# Mutating a nanobody against a LexA repressor DNA-binding domain-containing protein

Target, a LexA repressor DNA-binding domain-containing protein: MTKALLLTKKQLKVYDFINSHIDKERVPPTVREIAAHYKSVHSNVWRILRSLESSGYIKIHPAKPRGIEVLK

Starting nanobody, numbered sequentially rather than by an antibody scheme: DVQLVESGGGLVQPGGSLRLSCAASGRTFSTRVMGWFRQAPGKAREFVVAILGGITINDAVSLEGRFTISRDNAKNTVYLQINSLRPEDTAVYYCASDSNVDGYLIISAGTMDYWGQGTLVTVSS

A model of the two together, with the target as the first chain:
């Protein structure tokens, strides 16, 4: 029996970071904080976040500071 | 390379509990998919539960809630807590790990690169 998700391991690790940040800091991380954690550029982080959103793991509220909401 | 060693198997009565351990050697333990599989006599090896970071990945066997995976990064060890044991849980339990290469998350006996020798769990009938 095969277990498969429509996420890459990298995408799932970013999701884990978002959850861990909320648990520790009581607010979701900003894109800047995610980028700093992974030493990555903002455009790459946005690409990952959009994939997580399209897969139903998060919702992004564009007009809200710290607007990442965990759905799963 | 990664070496995996399972322990904690044994003979238990129905309704009992066991905690299996998987000691891992090698770098990048915290960034790998670590999983538990089991193989009952005459059956194919089946996926039970896995963990990546703090994210648990369940399947049909583990979704009923009797199986809990955890990890201790300081000890490079993954645990499987099995509660409310039943005779059908009798199997050799294997710890497995991936190659830490990025890609879609696909977990099967064919996609795991490193395996322990297994630990036998026998639940009396």
């Amino acid at each position: 029996m095969t277990k498969a998700l429509l996420l890459t391991k990298k995408q799932l690790k970013v999701y884990d970071f978002i959850n861990s940040h909320i648990d520790k800091e009581r607010v979701p991380p900003t894109v800047r904080e995610i980028a700093a954690h992974y030493k990555s550029v903002h455009s790459n982080v946005w690409r990952i976040l959009r994939s997580l959103e399209s897969s139903g793991y998060i919702k992004i509220h564009p007009a809200k500071p710290r607007g990442i909401e965990v759905l799963k | 390379d990664v070496q995996l060693v399972e322990s904690g198997g044994g003979l238990v009565q129905p309704g009992g509990s066991l905690r299996l351990s998987c000691a891992a050697s090698g770098r990048t333990f915290s960034t790998r998919v670590m999983g538990w599989f089991r193989q009952a006599p005459g059956k194919a090896r089946e996926f039970v539960v896995a963990i990546l970071g703090g994210i648990t990945i369940n399947d049909a066997v583990s979704l009923e809630g009797r199986f809990t995976i955890s990890r201790d990064n300081a000890k490079n060890t993954v645990y499987l807590q099995i509660n409310s044991l039943r005779p059908e849980d009798t199997a050799v339990y294997y710890c497995a790990s991936d190659s830490n290469v990025d890609g879609y998350l696909i977990i099967s006996a064919g996609t795991m690169d490193y395996w322990g020798q297994g630990t036998l769990v026998t639940v009396s009938s």

All structures and effects on binding described here were computed, not measured.

## 1. Y104H+L105A

This double mutation in the nanobody's CDR3 brought a large predicted loss. In the starting design, Y104 lay against target L6, L7 and T8, while L105 made backbone hydrogen bonds with target L5 and L7 and rested against L5 and K9. The mutant could not be placed reliably, perhaps because the smaller side chains gave that backbone pairing too little support. The starting sequence remained the working design.

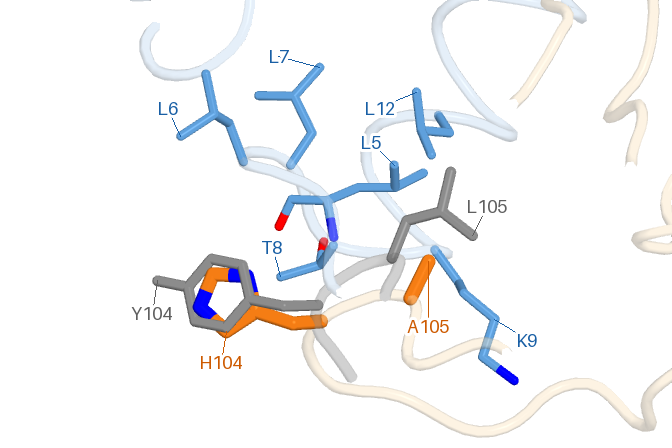
Y104H and L105A with target L5, L6, L7, T8, K9 and L12, showing old side chains in gray, new ones in orange and target residues in blue. Here and below, any dashes link polar atoms that lie close in one sampled model; a bond that most other predictions lack is treated as absent in the text.

## 2. L52T+D98P

The modelled interaction got much weaker with L52T in CDR2 and D98P in CDR3, and both were discarded. L52 had touched target K9, L12 and K13, and D98 had formed a salt bridge with K9. No dependable pose emerged, but proline cannot supply that charge and threonine offers less hydrophobic surface, so either mutation could have been responsible.

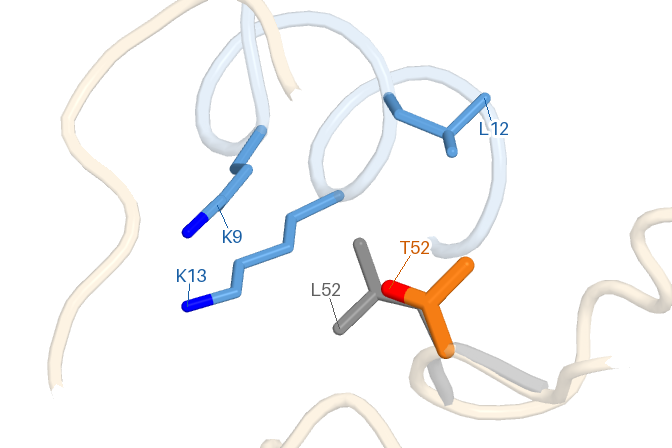
L52T, laid onto the working design's pose, with target K9, L12 and K13.

## 3. G53Y+I106V

G53Y in CDR2 together with I106V in CDR3 was computed to be favorable. Where glycine had only grazed target D16, the tyrosine lay along the target helix against L12, K13 and D16. Position 106 stayed marginal, so the added ring is the likelier cause, though it was not tested alone. Nearby, binder T31 switched its backbone hydrogen bond from target K13 to K9, binder S99 replaced V101 as a partner of K9, and binder I57 reached target L5. This mutant became the working design.

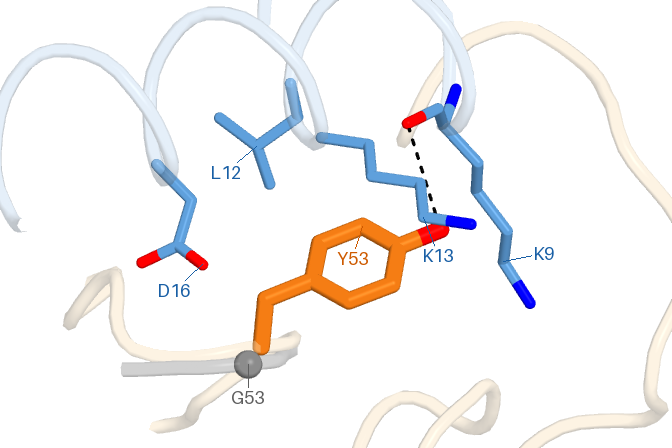
G53Y with target K9, L12, K13 and D16.

## 4. I55W+V106F

Aromatic residues at CDR2 position 55 and CDR3 position 106 gave a large predicted loss and were not kept. W55 retained isoleucine's contacts with target L12, Y15 and D16, reached N19 and hydrogen-bonded to D16, while F106 settled against target T2 and A4. However, the backbone of binder G54 lost its hydrogen bond to D16. The extra bulk may have disturbed how the loops sat, despite the additional contacts.

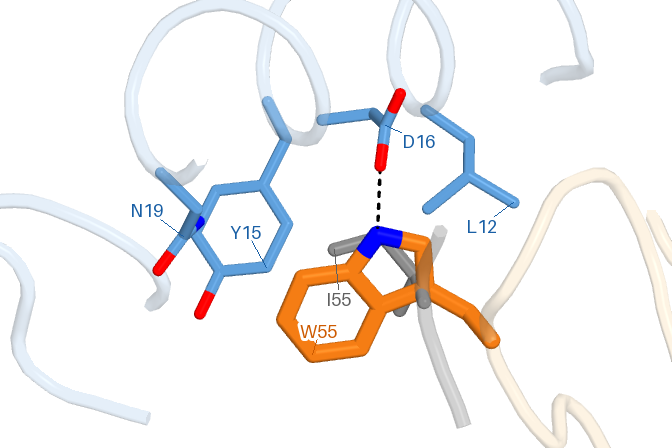
I55W beside target L12, Y15, D16 and N19.

## 5. N58S+V101I

Predicted binding was essentially unchanged by N58S in CDR2 and V101I in CDR3, so the working design stood. Position 58 bonded to target K3 through its backbone, which serine did too, and position 101 only brushed target K9 with either side chain. Binder D102 stopped leaning on target K10, at no evident cost.

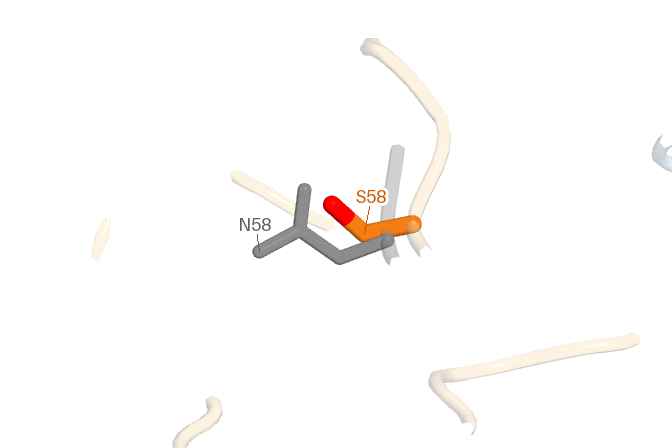
N58S, with no target residue near enough to be drawn.

## 6. I55V+G103D

Combining I55V in CDR2 with G103D in CDR3 was computed to be neutral, and neither was adopted. Valine still covered target L12, Y15 and D16, suggesting that a slightly smaller branched side chain suffices there. D103 gave up glycine's backbone hydrogen bond with target K9 and merely skimmed L7, T8 and K9, so that bond appeared dispensable in this setting.

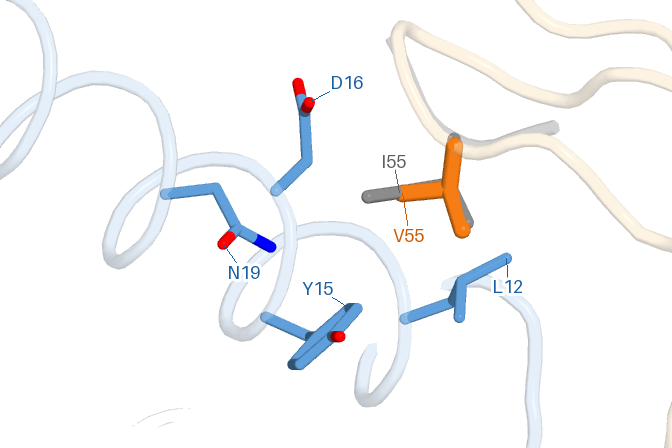
I55V beside target L12, Y15, D16 and N19.

## 7. L52R+Y53W

These adjacent CDR2 mutations made the modelled interaction far weaker and were dropped. L52 had sat against target K9 and L12, and Y53 against L12, K13 and D16. The mutant had no trustworthy placement. Arginine plausibly brought a positive charge too near the target lysines while removing a hydrophobic contact, although the larger ring at 53 may also have fitted poorly.

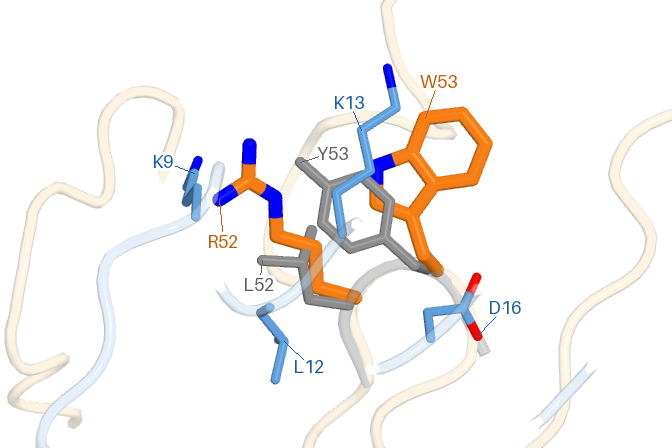
L52R and Y53W, laid onto the working design's pose, with target K9, L12, K13 and D16.

## 8. V101Y+S108F

Two new aromatics in CDR3, V101Y+S108F, were computed to be unfavorable and were set aside. Neither found a new partner: Y101 remained at the fringe of target K9, and F108 touched target T2 as serine had. Meanwhile, binder S99 lost its hydrogen bond to K9, and binder D102 lost those to the backbone of target K9 and K10. The cost may therefore have come from a shift in the loop.

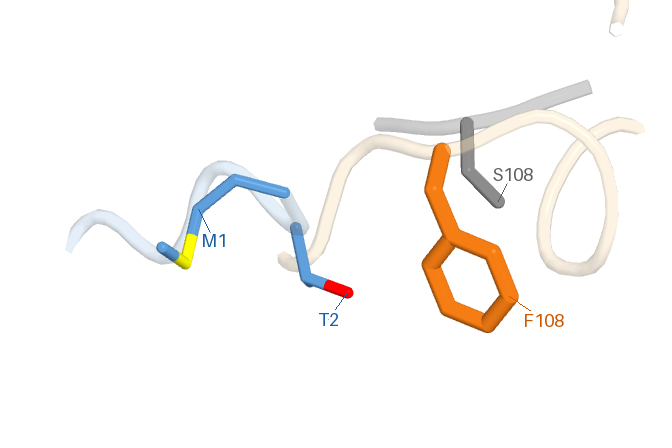
S108F with target M1 and T2.

## 9. I107Y+A109V

A predicted loss followed from I107Y+A109V, further along CDR3, leaving the working design as it was. Y107 preserved the backbone pairing with target K3 and added contacts with K3 and L5, whereas V109 lost alanine's faint contact with target M1. Elsewhere, binder G103 lost its backbone bond with target K9, and binder D102 no longer rested on K10. Bulk at one end of the loop seems to have unsettled the other.

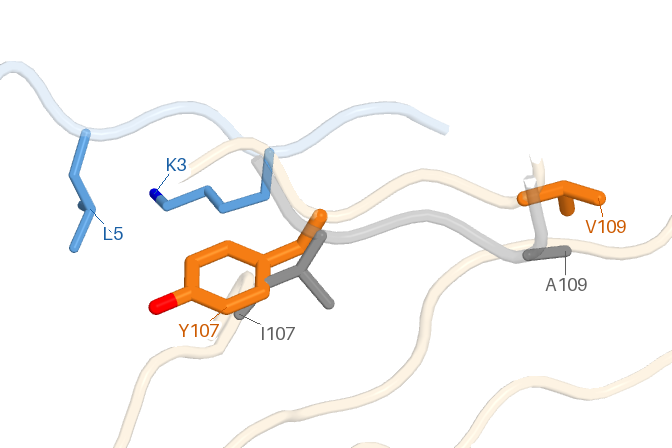
I107Y and A109V with target K3 and L5.

## 10. D102E+L105I

The modelled interaction got much stronger with these two conservative CDR3 mutations, and both entered the working design. E102 kept the hydrogen bonds to the backbone of target K9 and K10, added one to T8, and lay against both lysines. Its extra methylene probably helped the carboxylate reach the start of the helix, where exposed backbone amides favor a negative charge.

I105 kept the backbone pairing with target L5 and L7, and extended leucine's contacts with L5, K9 and L12 to include L7 and T8. A β-branched residue generally suits such strand-like pairing. Binder T31 lost its bond to K9. Since both mutations gained contacts, neither can take sole credit.

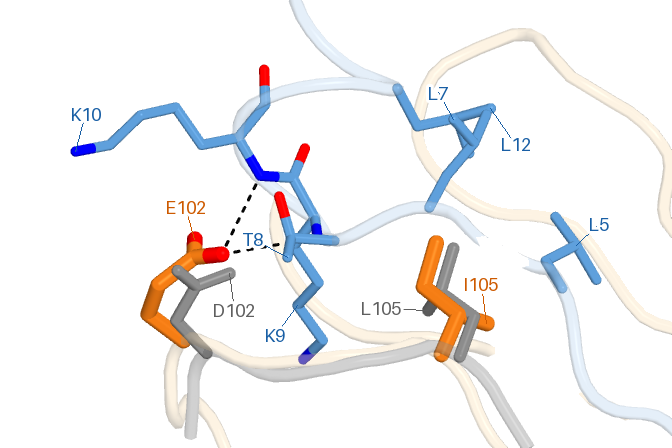
D102E and L105I with target L5, L7, T8, K9, K10 and L12.

## 11. I57H+I107E

Replacing isoleucines in CDR2 and CDR3 with histidine and glutamate was computed to be strongly unfavorable, and the mutant was rejected. I57 had rested on target K3 and L5, and I107 had paired with the backbone of K3. With no reliable model of the new complex, one can only infer that this region prefers nonpolar partners, even though a glutamate near a lysine might look attractive.

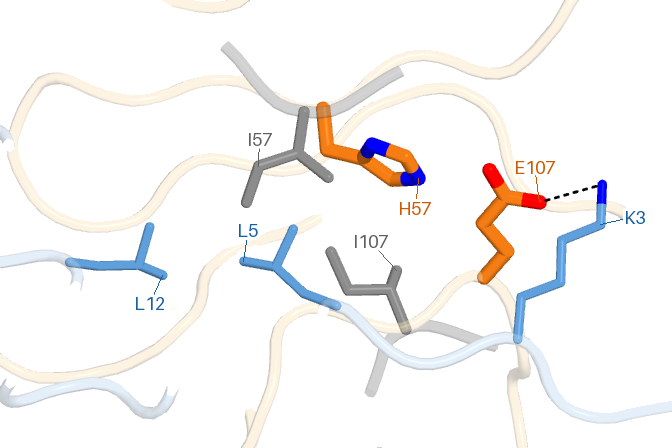
I57H and I107E with target K3, L5 and L12.

## 12. Y53F+G54K

Neither a predicted gain nor a loss came from Y53F+G54K in CDR2, and the working design was retained. F53 still covered target L12, K13 and D16 but lacked the hydrogen bond that Y53 by now made to the backbone of K9. K54 preserved the backbone bond to target D16, while binder I57 slipped off target L5. The ring at 53 thus seemed more important than its hydroxyl, unless the lysine compensated.

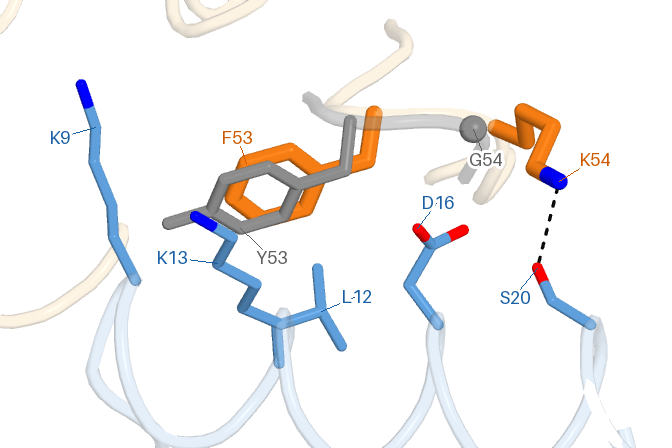
Y53F and G54K with target K9, L12, K13, D16 and S20.

## 13. D98E+E102M

Mutating these two acidic CDR3 residues produced a large predicted loss, so neither mutation was carried forward. E98 maintained the salt bridge with target K9, but M102 made no lasting contact where glutamate had engaged target T8, K9 and K10. Binder Y53, S99 and G103 also lost their hydrogen bonds to K9, although T31 regained its own. The missing carboxylate at 102 is the more obvious explanation, but the longer side chain at 98 may have contributed.

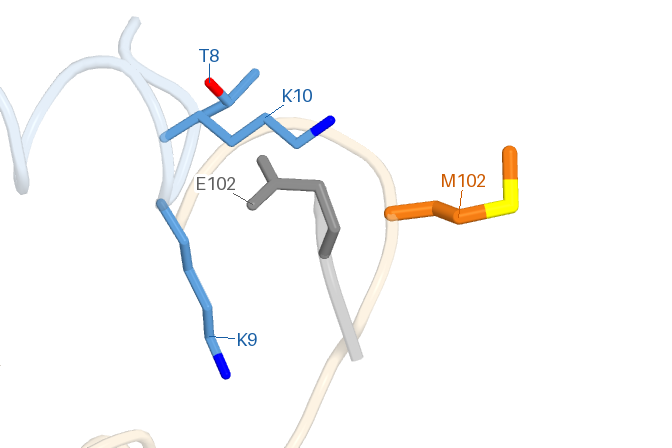
E102M with target T8, K9 and K10.

## 14. I55A+I107M

With I55A in CDR2 and I107M in CDR3, the modelled interaction weakened sharply, and the pair was abandoned. A55 still touched target L12 and Y15 but no longer D16. M107 kept its backbone bond and leaned on target K3, which binder I57 ceased to touch. Binder Y53 lost its bond to target K9. New backbone bonds from binder T56 to target Y57 and binder V101 to target K9 did not compensate, perhaps because alanine left the helix underpacked.

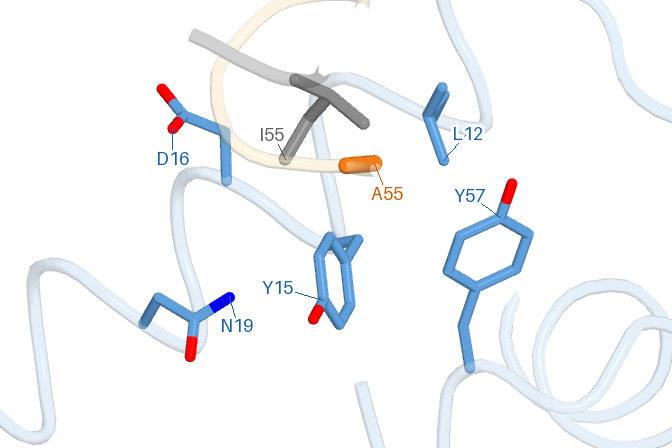
I55A with target L12, Y15, D16, N19 and Y57.

## 15. L52E+G54E

Two glutamates in CDR2 were computed to be highly unfavorable and were not taken up. L52 had contacted target K9 and L12, and the G54 backbone had bonded to target D16. The mutant's position was uncertain, but E52 would probably put a charge against L12, and E54 could repel D16. Threonine, arginine and glutamate at 52 had now all accompanied large predicted losses, consistent with a need for hydrophobicity.

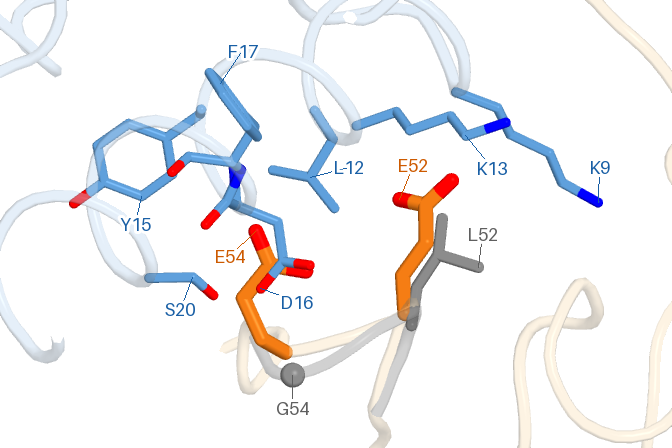
L52E and G54E, laid onto the working design's pose, with target K9, L12, K13, Y15, D16, F17 and S20.

## 16. I105V+I107T

Shortening both CDR3 isoleucines led to a large predicted loss, and the working design kept them. The backbone pairing survived, and T107 even added a hydrogen bond to the backbone of target K3. However, V105 packed against only target L5 and K9, no longer L7, T8 or L12, and the binder's framework residue F47 came away from K3. Apparently β-branching alone was not enough, and side-chain reach mattered too.

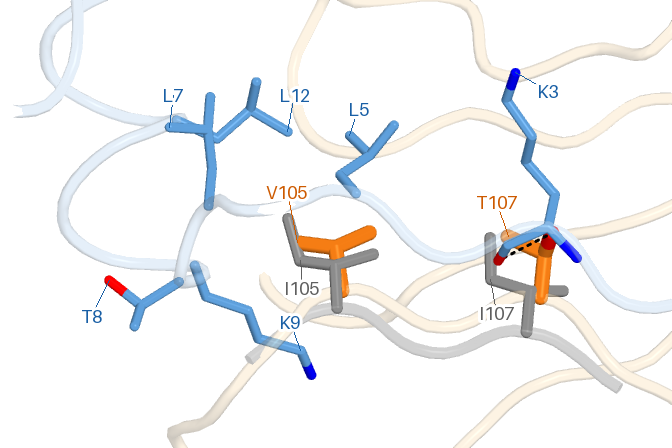
I105V and I107T with target K3, L5, L7, T8, K9 and L12.

## 17. T31Y+G54Q

T31Y in CDR1 with G54Q in CDR2 yielded a predicted gain, and the mutant became the working design. T31 had been only in glancing contact with target K9, whereas Y31 hydrogen-bonded to it through its backbone. Q54 held the same backbone bond to target D16 as glycine. The restored bond to K9 may have helped, but the contacts do not reveal what either new side chain contributed.

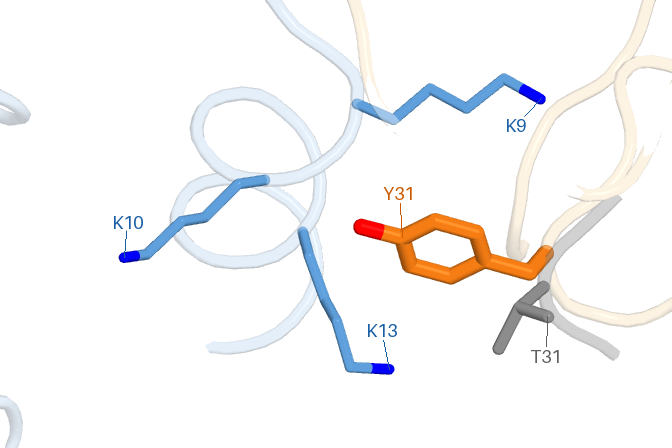
T31Y with target K9, K10 and K13.

## 18. S99R+I107K

The modelled interaction became far weaker when S99R+I107K added two positive charges to CDR3, and the mutant was discarded. S99 had used its backbone to bond to target K9, as I107 had with target K3. No convincing complex was obtained. Repulsion from those lysines is plausible, as is a cost from losing isoleucine at 107, since every mutant that replaced it fared worse.

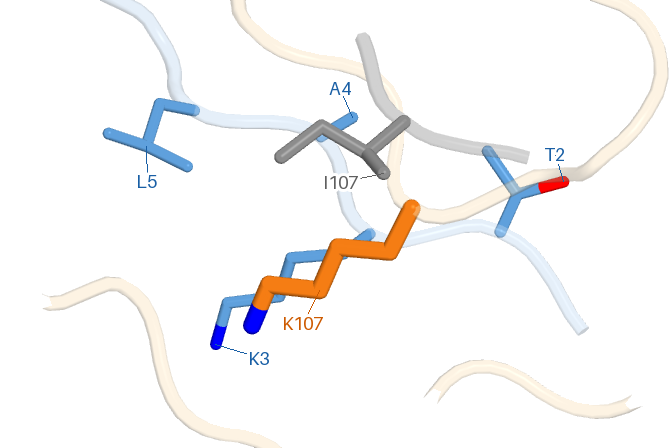
I107K, laid onto the working design's pose, with target T2, K3, A4 and L5.

## The final design

Mutant 17 was the best overall, carrying T31Y+G53Y+G54Q+D102E+L105I+I106V. It showed a large predicted gain over the starting nanobody, and its interface was modelled with confidence.

Final sequence: DVQLVESGGGLVQPGGSLRLSCAASGRTFSYRVMGWFRQAPGKAREFVVAILYQITINDAVSLEGRFTISRDNAKNTVYLQINSLRPEDTAVYYCASDSNVEGYIVISAGTMDYWGQGTLVTVSS

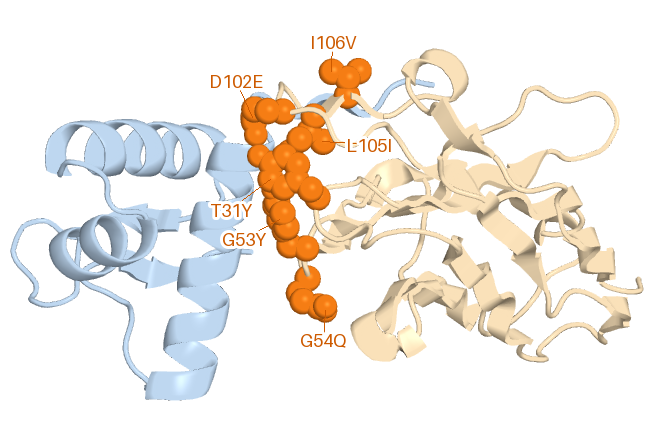
The final complex, with the target in pale blue, the binder in pale orange and side chains that differ from the start as orange spheres.

## What this target wants from a binder

The predictions favored a CDR3 that paired its backbone with target K3, L5 and L7 through binder positions 105 and 107, preferably both isoleucine. Binder Y104, I57 and F47 provided packing along the same stretch.

At the start of the target helix, they favored acidic partners: aspartate at binder 98 for the salt bridge with target K9, and glutamate at 102 for target T8 and the backbone of K9 and K10. The binder backbone at 31, 99 and 103 completed the network around K9.

Along the helix, around target L12, the preferred binder surface was hydrophobic, with leucine at 52, an aromatic ring at 53, and isoleucine or valine at 55. Binder positions 54 and 58 bonded through their backbones and accepted some substitution.

The predictions argued against polar or charged residues at binder 52 and 107, shrinking 105, very large or very small residues at 55, removing either acid, and placing positive charge near target K3 or K9. Added aromatic bulk at 106 to 108 also accompanied lost hydrogen bonds elsewhere. Because every mutant carried two mutations, these preferences for single positions remain inferences.